Mutating an antibody Fv against a DUF3791 domain-containing protein

The starting design is an antibody Fv whose loops sit against a mostly helical surface of a DUF3791 domain-containing protein from the Terrabacteria group. All structures and binding effects described here are computed predictions rather than experimental measurements.

Target sequence: MTELEHRQIDFSVFVLYRLAERWNKSVPETYRILDKADALDGYLIPGYDMLHTLGSEYLINDVTDYVRDHGALV

Starting design: VH: QVQLQQSGPRLVRPSQTLSLTCAISGDSVSSTSALWNWIRQSPSRGLEWLGYTFYLGKWHNDYAVSVKSRITVNPDTSRNQFTLQLNSVTPEDTALYYCARSGTKGYFDYWGQGTLVTVSS VL: QSALTQPASVSGSPGQSITISCTGTSSDVYQFQYVSWYQQHPDKAPKVLLYYVSERPSGVSSRFSGSKSGNTASLTISGLQAEDQADYHCSSSGDDDAAVFGGGTKLTVL

This is the structural model for those sequences.
């Protein structure tokens, strides 16, 4: 596993756990919400280069807005 | 070569708005791989990140908690520049103000020349 | 008030190695993979030395190296030279603020 792949995994885990905390939901349920909104492949992965540089509160609010725009009730 | 050229007044009275401009050459303010930041430096508080604007699908802005109620950072794509507006200034806002680019590695790689702004009556 | 703690000053003689610390809070494990270090000479803007704890941008001398342990990052300057006399700042991303700086360290070369 490359250093970049390691950082991308750490980023994804960080976001997932912060969203679960913010939404007051289990990690598996949080993952299902992200997957249904196509937030992983449609936003977090293609935007990784920029998104990982943001402050964490802004990032978590931004991802929350993204999934809401795609129909999520969070 | 990316270069950042600052402009704006050096003296501002308390309660007024501090406005600074950063002109960009060698890159675009709408670049999807850059964030456009304002940072200030004072002897008592050191370096302080104030906020940024950047484009990723839409324009994004974020601001430091200490100034969030008073600050605006705006891009100007037609002039390839970005601005800082800081409202209701006090002498505590006296500082050397920098604009700076940050990229996908998360560090500030290009800095303006700095503008020493004094807030005094 | 900075969330990153640096010593106010350090000193060393030419040819020696010195280390500058940067300590965050114990709850900030994720952010500490993104620590950057800047050198600042008088009347000049900061210049990046290291990012991602230990990576050097092109053109930065290998005399500058970085490491971390827990929530403390370290900048080491080996083969100290007179030109290294400057202020040194650490930075990381934060929760509320996208970037947080340490208070800065003045390095004196004697």
């Amino acid at each position: 596993m490359t250093e970049l792949e390691h950082r991308q995994i750490d980023f994804s885990v960080f976001v997932l756990y912060r969203l679960a905390e913010r939404w007051n939901k289990s990690v598996p349920e949080t993952y299902r919400i992200l997957d249904k909104a196509d937030a992983l492949d449609g936003y977090l992965i293609p935007g990784y280069d920029m998104l990982h540089t943001l402050g964490s509160e802004y990032l978590i609010n931004d991802v929350t807005d993204y999934v809401r725009d795609h129909g999520a009730l969070v | 070569q990316v270069q950042l050229q600052q402009s704006g007044p050096r003296l501002v009275r308390p309660s007024q708005t501090l406005s600074l401009t950063c002109a960009i050459s060698g890159d675009s303010v709408s670049s999807t791989s850059a964030l456009w930041n304002w940072i200030r430096q004072s002897p008592s508080r050191g370096l302080e990140w104030l906020g940024y604007t950047f484009y990723l699908g839409k324009w994004h802005n974020d601001y430091a908690v200490s100034v969030k109620s008073r600050i605006t950072v705006n891009p100007d794509t037609s002039r390839n520049q970005f601005t800082l507006q800081l409202n209701s200034v006090t002498p505590e806002d006296t500082a050397l103000y920098y604009c700076a680019r940050s990229g996908t590695k998360g560090y500030f790689d290009y800095w303006g020349q700095g503008t020493l702004v004094t807030v005094s009556s | 008030q900075s969330a990153l703690t640096q010593p106010a000053s350090v000193s060393g003689s030419p040819g020696q190695s010195i280390t500058i610390s940067c300590t965050g809070t114990s709850s900030d494990v994720y952010q500490f993979q993104y620590v950057s270090w800047y050198q600042q000479h008088p009347d000049k803007a900061p210049k990046v030395l290291l990012y991602y704890v230990s990576e050097r941008p092109s053109g930065v001398s290998s005399r500058f190296s970085g490491s971390k342990s827990g929530n403390t990052a370290s900048l080491t300057i080996s083969g100290l030279q007179a030109e290294d006399q400057a202020d040194y700042h650490c930075s990381s991303s934060g929760d509320d603020d996208a970037a947080v700086f340490g208070g800065g360290t003045k390095l004196t070369v004697l």

Binder residues are marked HC (heavy chain) or LC (light chain) and numbered sequentially along each chain. Unmarked residues belong to the target.

HC Leu35 and the CDR-H2 loop cover the target's hydrophobic Met50, Leu51 and Leu54, with CDR-H2 also reaching Tyr58 and Asp62. CDR-H3 meets Asp49 and His52. Light-chain tyrosines lie against Arg7, Phe11, Phe14 and His52, while CDR-L3 pairs its backbone with that of Ser56 and Glu57. Each new design is compared with the reference, the best design so far.

Is the design with leucine in place of LC Tyr30 better, worse or tied? Its predicted binding is worse, so tyrosine stays. This CDR-L1 ring rests on the target's Phe11 and Phe14, whereas leucine finds no lasting contact. Light-chain links to His52, Ser56 and Arg18 also disappear. The aromatic patch probably needs a broader, longer side chain than leucine offers.

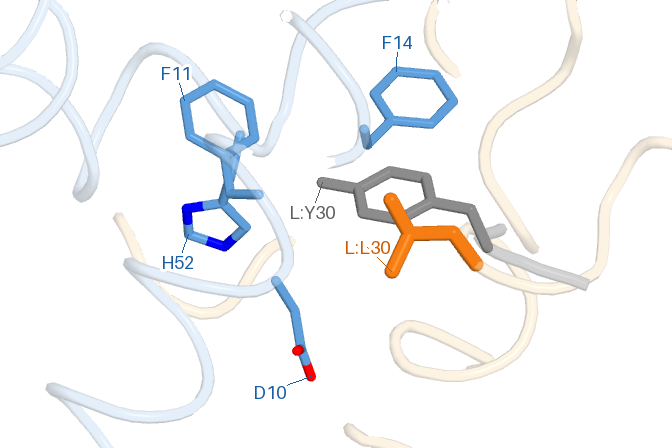
Leucine in place of LC Tyr30, with the old side chain gray, the new one orange, and target Asp10, Phe11, Phe14 and His52 blue. The close-ups each come from a single predicted structure, whose polar contacts are dashed; the discussion ignores those that don't recur across predictions.

Which way does affinity move with arginine in place of HC His60? Upward, by prediction, and this design becomes the reference. At this CDR-H2 position, histidine only hydrogen-bonds to Tyr58. Arginine keeps that bond, lies against the same ring, and adds a hydrogen bond to Tyr43 and a salt bridge to the target's Asp62. Its length and positive charge appear well suited to two tyrosines beside an acid.

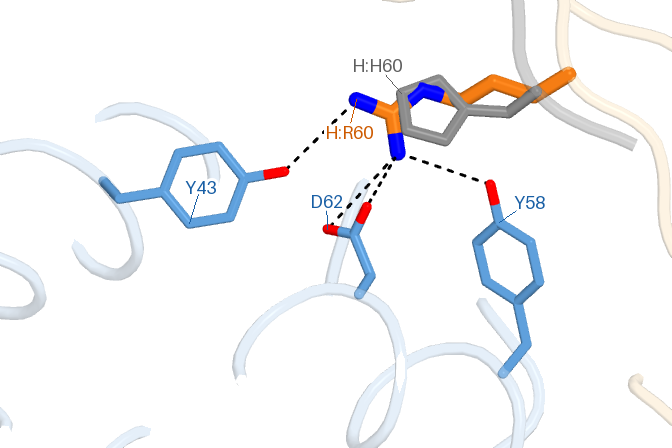
Arginine in place of HC His60, with target Tyr43, Tyr58 and Asp62.

If the binder carries tyrosine in place of HC Phe54, does binding get stronger? No, it is predicted to weaken greatly, and phenylalanine stays. The original CDR-H2 ring sits on Met50 and Leu54. The tyrosine design yields no reliable model of the complex, so its contacts are unknown. One plausible reading is that this greasy patch cannot accommodate an added hydroxyl.

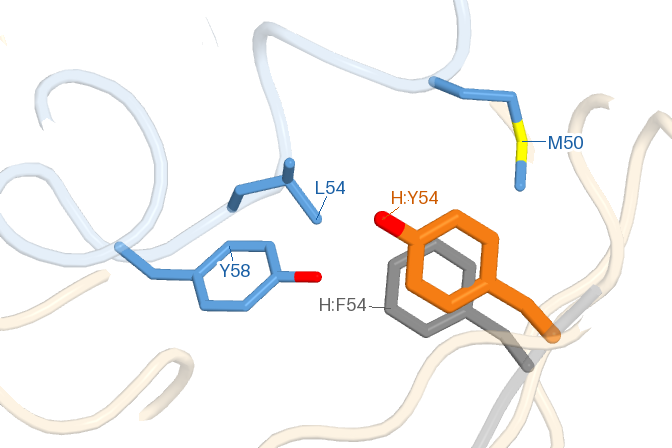
Tyrosine in place of HC Phe54, with target Met50, Leu54 and Tyr58.

Does tryptophan in place of LC Gln31 rate as better, worse or a tie? A tie in computed binding, which leaves the reference unchanged. The CDR-L1 glutamine only grazes Ser56, and tryptophan holds no stable contact, while LC Asp95 loses its backbone bond to Ser56. Extra bulk seems to bring nothing without a surface to settle on.

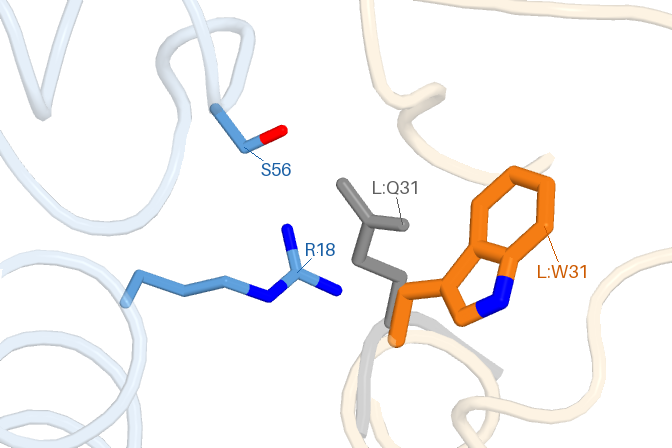
Tryptophan in place of LC Gln31, with target Arg18 and Ser56.

Where does affinity go with leucine in place of HC Ser102? Predicted affinity rises, and the mutation joins the reference. Serine in this CDR-H3 position has no regular partner, but leucine reaches Thr53. Elsewhere, HC Leu56 gains contact with Leu51, and LC Asp28 and LC Gln31 with Phe14, although the HC Arg60 hydrogen bond to Tyr58 and the HC Thr104 contact with Met50 are lost. The added packing may outweigh those losses.

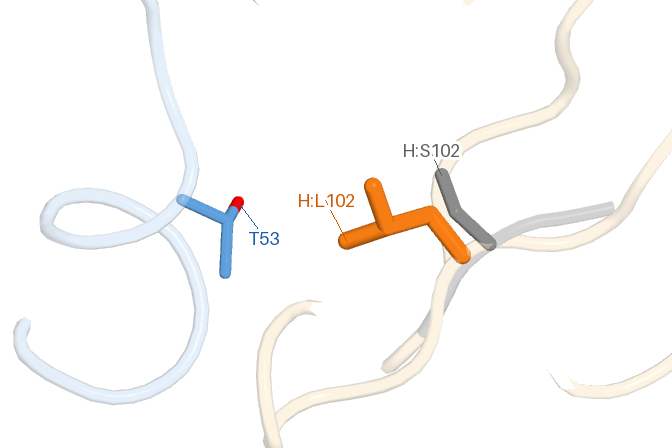
Leucine in place of HC Ser102, with target Thr53.

Would aspartate in place of LC Gly94 strengthen binding? No, modelled binding weakens instead, and glycine is kept. This CDR-L3 glycine forms a backbone hydrogen bond with Ser56, whereas aspartate merely brushes Gly55 and Ser56. Neighbouring LC Asp95 loses its own backbone bond to Ser56, and CDR-L1 loses contacts with Phe14 and Arg18. The two backbones probably approach too closely to admit this side chain.

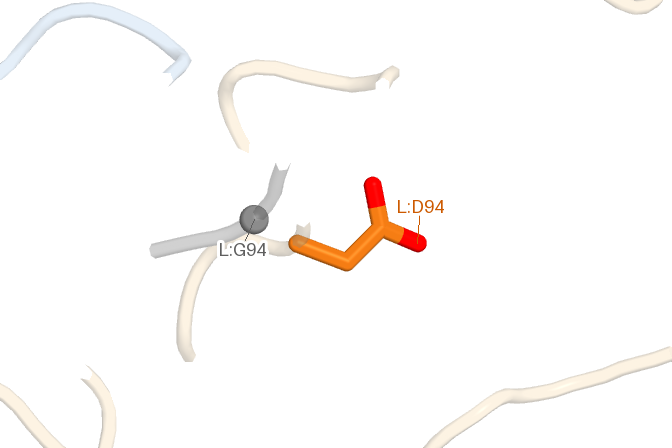
Aspartate in place of LC Gly94, in close-up.

Better, worse or tied: how does isoleucine in place of HC Arg60 fare? Far worse in predicted binding, so arginine remains. Isoleucine still leans on Tyr58 but cannot supply the hydrogen bond to Tyr43 or the salt bridge to the target's Asp62. Other contacts shift in both directions. Hydrophobic contact alone appears a poor substitute for the polar interactions here.

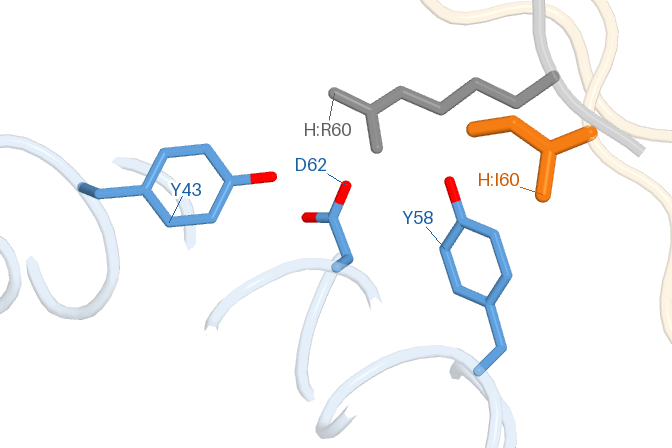
Isoleucine in place of HC Arg60, with target Tyr43, Tyr58 and Asp62.

In which direction does tryptophan in place of LC Asp95 move affinity? Neither, as computed affinity stays about level, and aspartate is retained. Tryptophan gives up the salt bridge to Arg18 but spreads over Phe14, Arg18, Ser56 and Glu57, while LC Asp28 loses its hold on the first two. Both backbone bonds, to Ser56 and Glu57, survive. With that pairing intact, new packing may roughly repay the lost charge interactions.

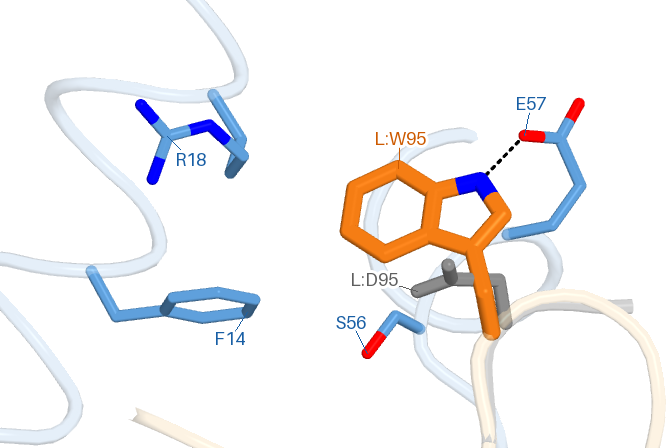
Tryptophan in place of LC Asp95, with target Phe14, Arg18, Ser56 and Glu57.

With valine in place of HC Thr104, does the binder hold more tightly? No, binding is expected to stay about the same, and the reference stands. These similarly shaped residues both rest against Asp49 and make a backbone hydrogen bond to His52. The threonine hydroxyl therefore seems to contribute little at this CDR-H3 position.

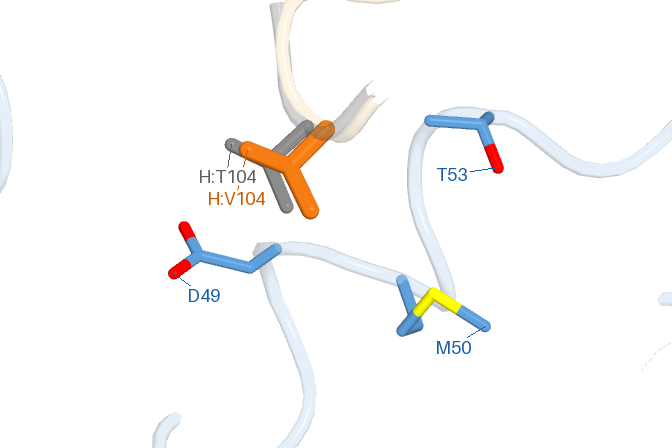
Valine in place of HC Thr104, with target Asp49, Met50 and Thr53.

Is glycine in place of LC Asp28 a gain, a loss or a tie? A loss in predicted binding, so aspartate stays. In the reference, this CDR-L1 residue touches Phe14 and forms a salt bridge with Arg18. Glycine does neither, and LC Gln31 also lets go of both residues. The aspartate likely helps position the loop as well as matching the target's charge.

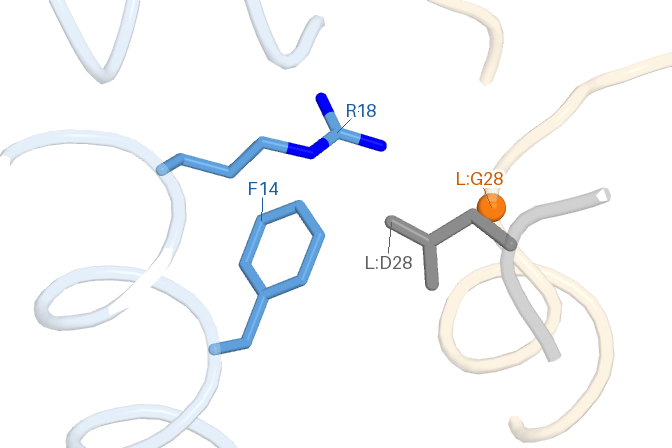
Glycine in place of LC Asp28, with target Phe14 and Arg18.

Which way does affinity shift with aspartate in place of LC Gln33? Downward in the prediction, and the mutation is dropped. Glutamine lightly touches Arg7, yet aspartate forms no persistent contact despite its complementary charge. Nearby in CDR-L1, LC Gln31 loses Phe14 and Arg18. Aspartate may be too short to reach Arg7 and may also unsettle the loop.

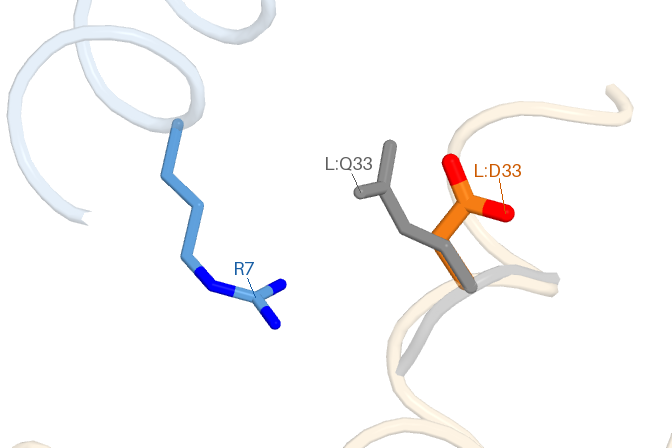
Aspartate in place of LC Gln33, with target Arg7.

If the binder has asparagine in place of HC Gly103, is binding stronger? Yes, it is predicted to be, and this design becomes the reference. Both residues only skim Thr53, so direct contact does not explain the gain. HC Leu56 picks up Met50 and HC Arg60 regains its hydrogen bond to Tyr58, while HC Leu102 eases away from Thr53. Replacing a flexible glycine might change how CDR-H3 seats the heavy chain.

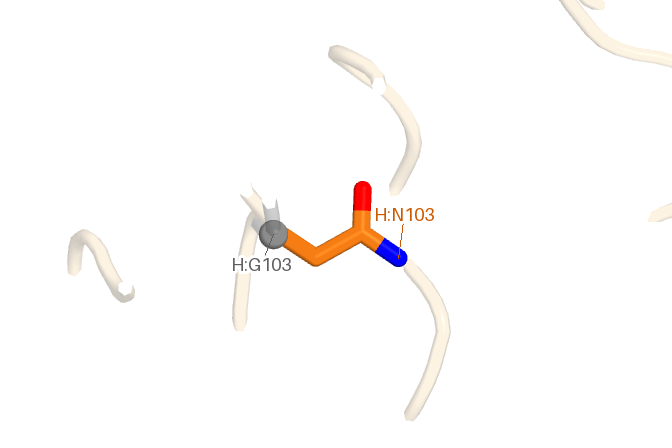
Asparagine in place of HC Gly103, in close-up.

Does lysine in place of LC Asp96 come out ahead, behind or level? Level in modelled binding, so it is not carried forward. The CDR-L3 aspartate sits near Glu57, another negative residue. Lysine removes that mismatch and lies against Glu57, but forms no salt bridge, and LC Gln31 loses contact with Phe14. The apparent repulsion may cost little.

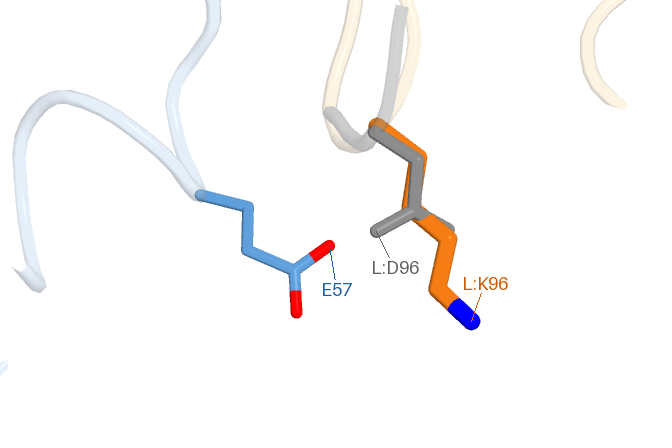
Lysine in place of LC Asp96, with target Glu57.

How does affinity move with lysine in place of HC Arg60? Computed affinity falls, and arginine stays. Lysine preserves the hydrogen bond to Tyr43 and the salt bridge to the target's Asp62, but neither packs against Tyr58 nor bonds to it. Positive charge thus seems only part of the requirement, with arginine's flat, branched tip able to serve more partners at once.

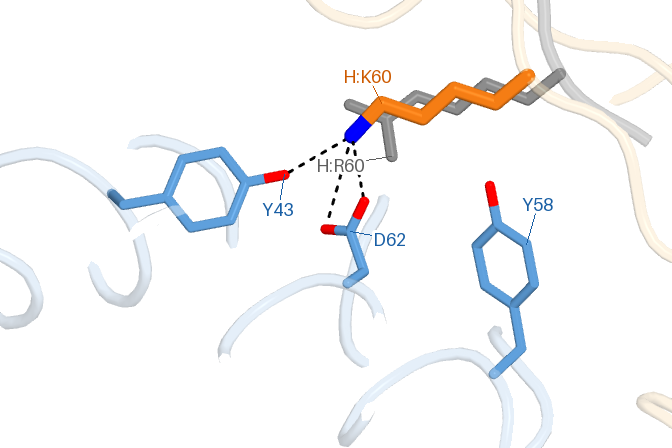
Lysine in place of HC Arg60, with target Tyr43, Tyr58 and Asp62.

Would binding improve with glutamate in place of LC Asp96? No, it is predicted to remain much the same, and the reference is kept. Where aspartate lies close to the like-charged Glu57, the longer acid makes only glancing contact with it. Together with the lysine result, this suggests a position tolerant of either charge.

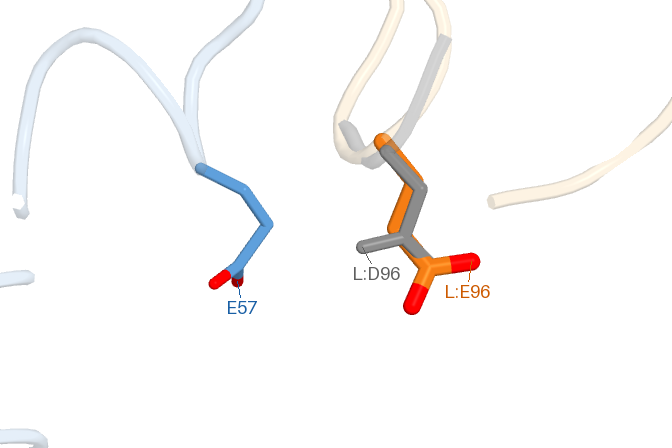
Glutamate in place of LC Asp96, with target Glu57.

Is a return to serine in place of HC Leu102 better, worse or tied? Worse for predicted binding, so leucine remains. Leucine now only brushes Thr53, while serine has no consistent contact, although HC Thr104 regains Met50. The contacts hardly explain the drop, but leucine is favored over serine both with and without HC Asn103, perhaps because it supports the loop's shape.

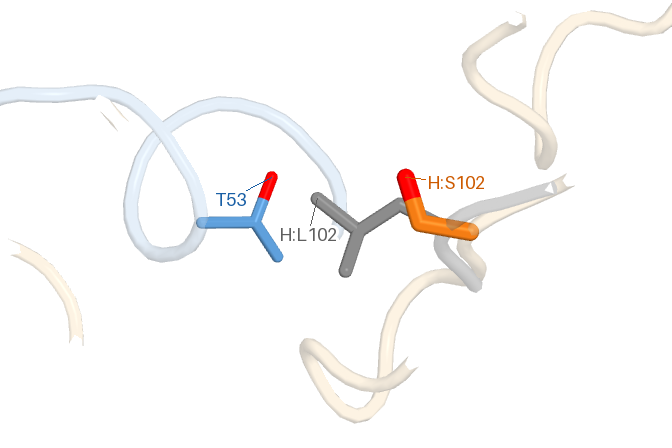
Serine in place of HC Leu102, with target Thr53.

Which direction does affinity take with arginine in place of HC Thr104? Downward, as modelled, and threonine is kept. Arginine still meets Asp49, but gains no salt bridge with it and loses the backbone hydrogen bond to His52. Since valine preserves that bond and ties, a compact side chain probably helps keep this backbone in position.

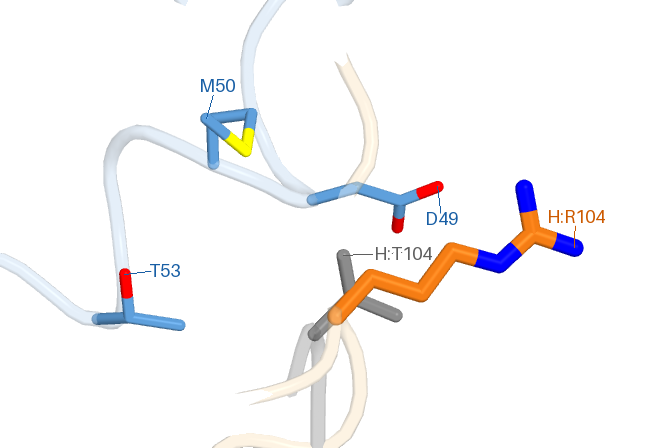
Arginine in place of HC Thr104, with target Asp49, Met50 and Thr53.

The best design overall carries arginine in place of HC His60, leucine in place of HC Ser102 and asparagine in place of HC Gly103. It is predicted to bind far better than the starting design, and its interface is modelled with confidence.

Final design: VH: QVQLQQSGPRLVRPSQTLSLTCAISGDSVSSTSALWNWIRQSPSRGLEWLGYTFYLGKWRNDYAVSVKSRITVNPDTSRNQFTLQLNSVTPEDTALYYCARLNTKGYFDYWGQGTLVTVSS VL: QSALTQPASVSGSPGQSITISCTGTSSDVYQFQYVSWYQQHPDKAPKVLLYYVSERPSGVSSRFSGSKSGNTASLTISGLQAEDQADYHCSSSGDDDAAVFGGGTKLTVL

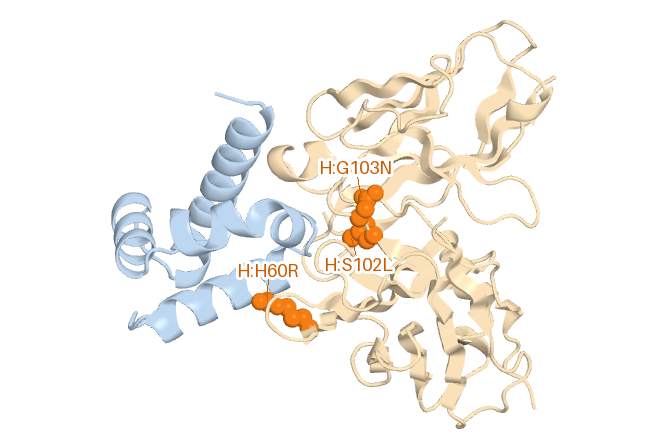
The whole final complex, with the target pale blue, the binder pale orange, and side chains that differ from the start as orange spheres.

On the heavy chain, the predictions favor HC Arg60, which engages the target's Tyr43, Tyr58 and Asp62 together, and a nonpolar cover of HC Leu35, HC Phe54 and HC Leu56 over Met50, Leu51 and Leu54. In CDR-H3 they favor HC Leu102 and HC Asn103, possibly for loop shape, and a compact threonine or valine at HC 104.

On the light chain, they favor the aromatic LC Tyr30 against Phe11 and Phe14, the acidic LC Asp28 facing Arg18, LC Gln33 beside Arg7, and LC Gly94 where the backbones pair. LC 95 accepts aspartate or tryptophan and LC 96 either charge. They argue against a hydroxyl on HC Phe54, a long side chain at HC 104, trimming the CDR-L1 residues that meet the target, and adding charges at the expense of backbone hydrogen bonds.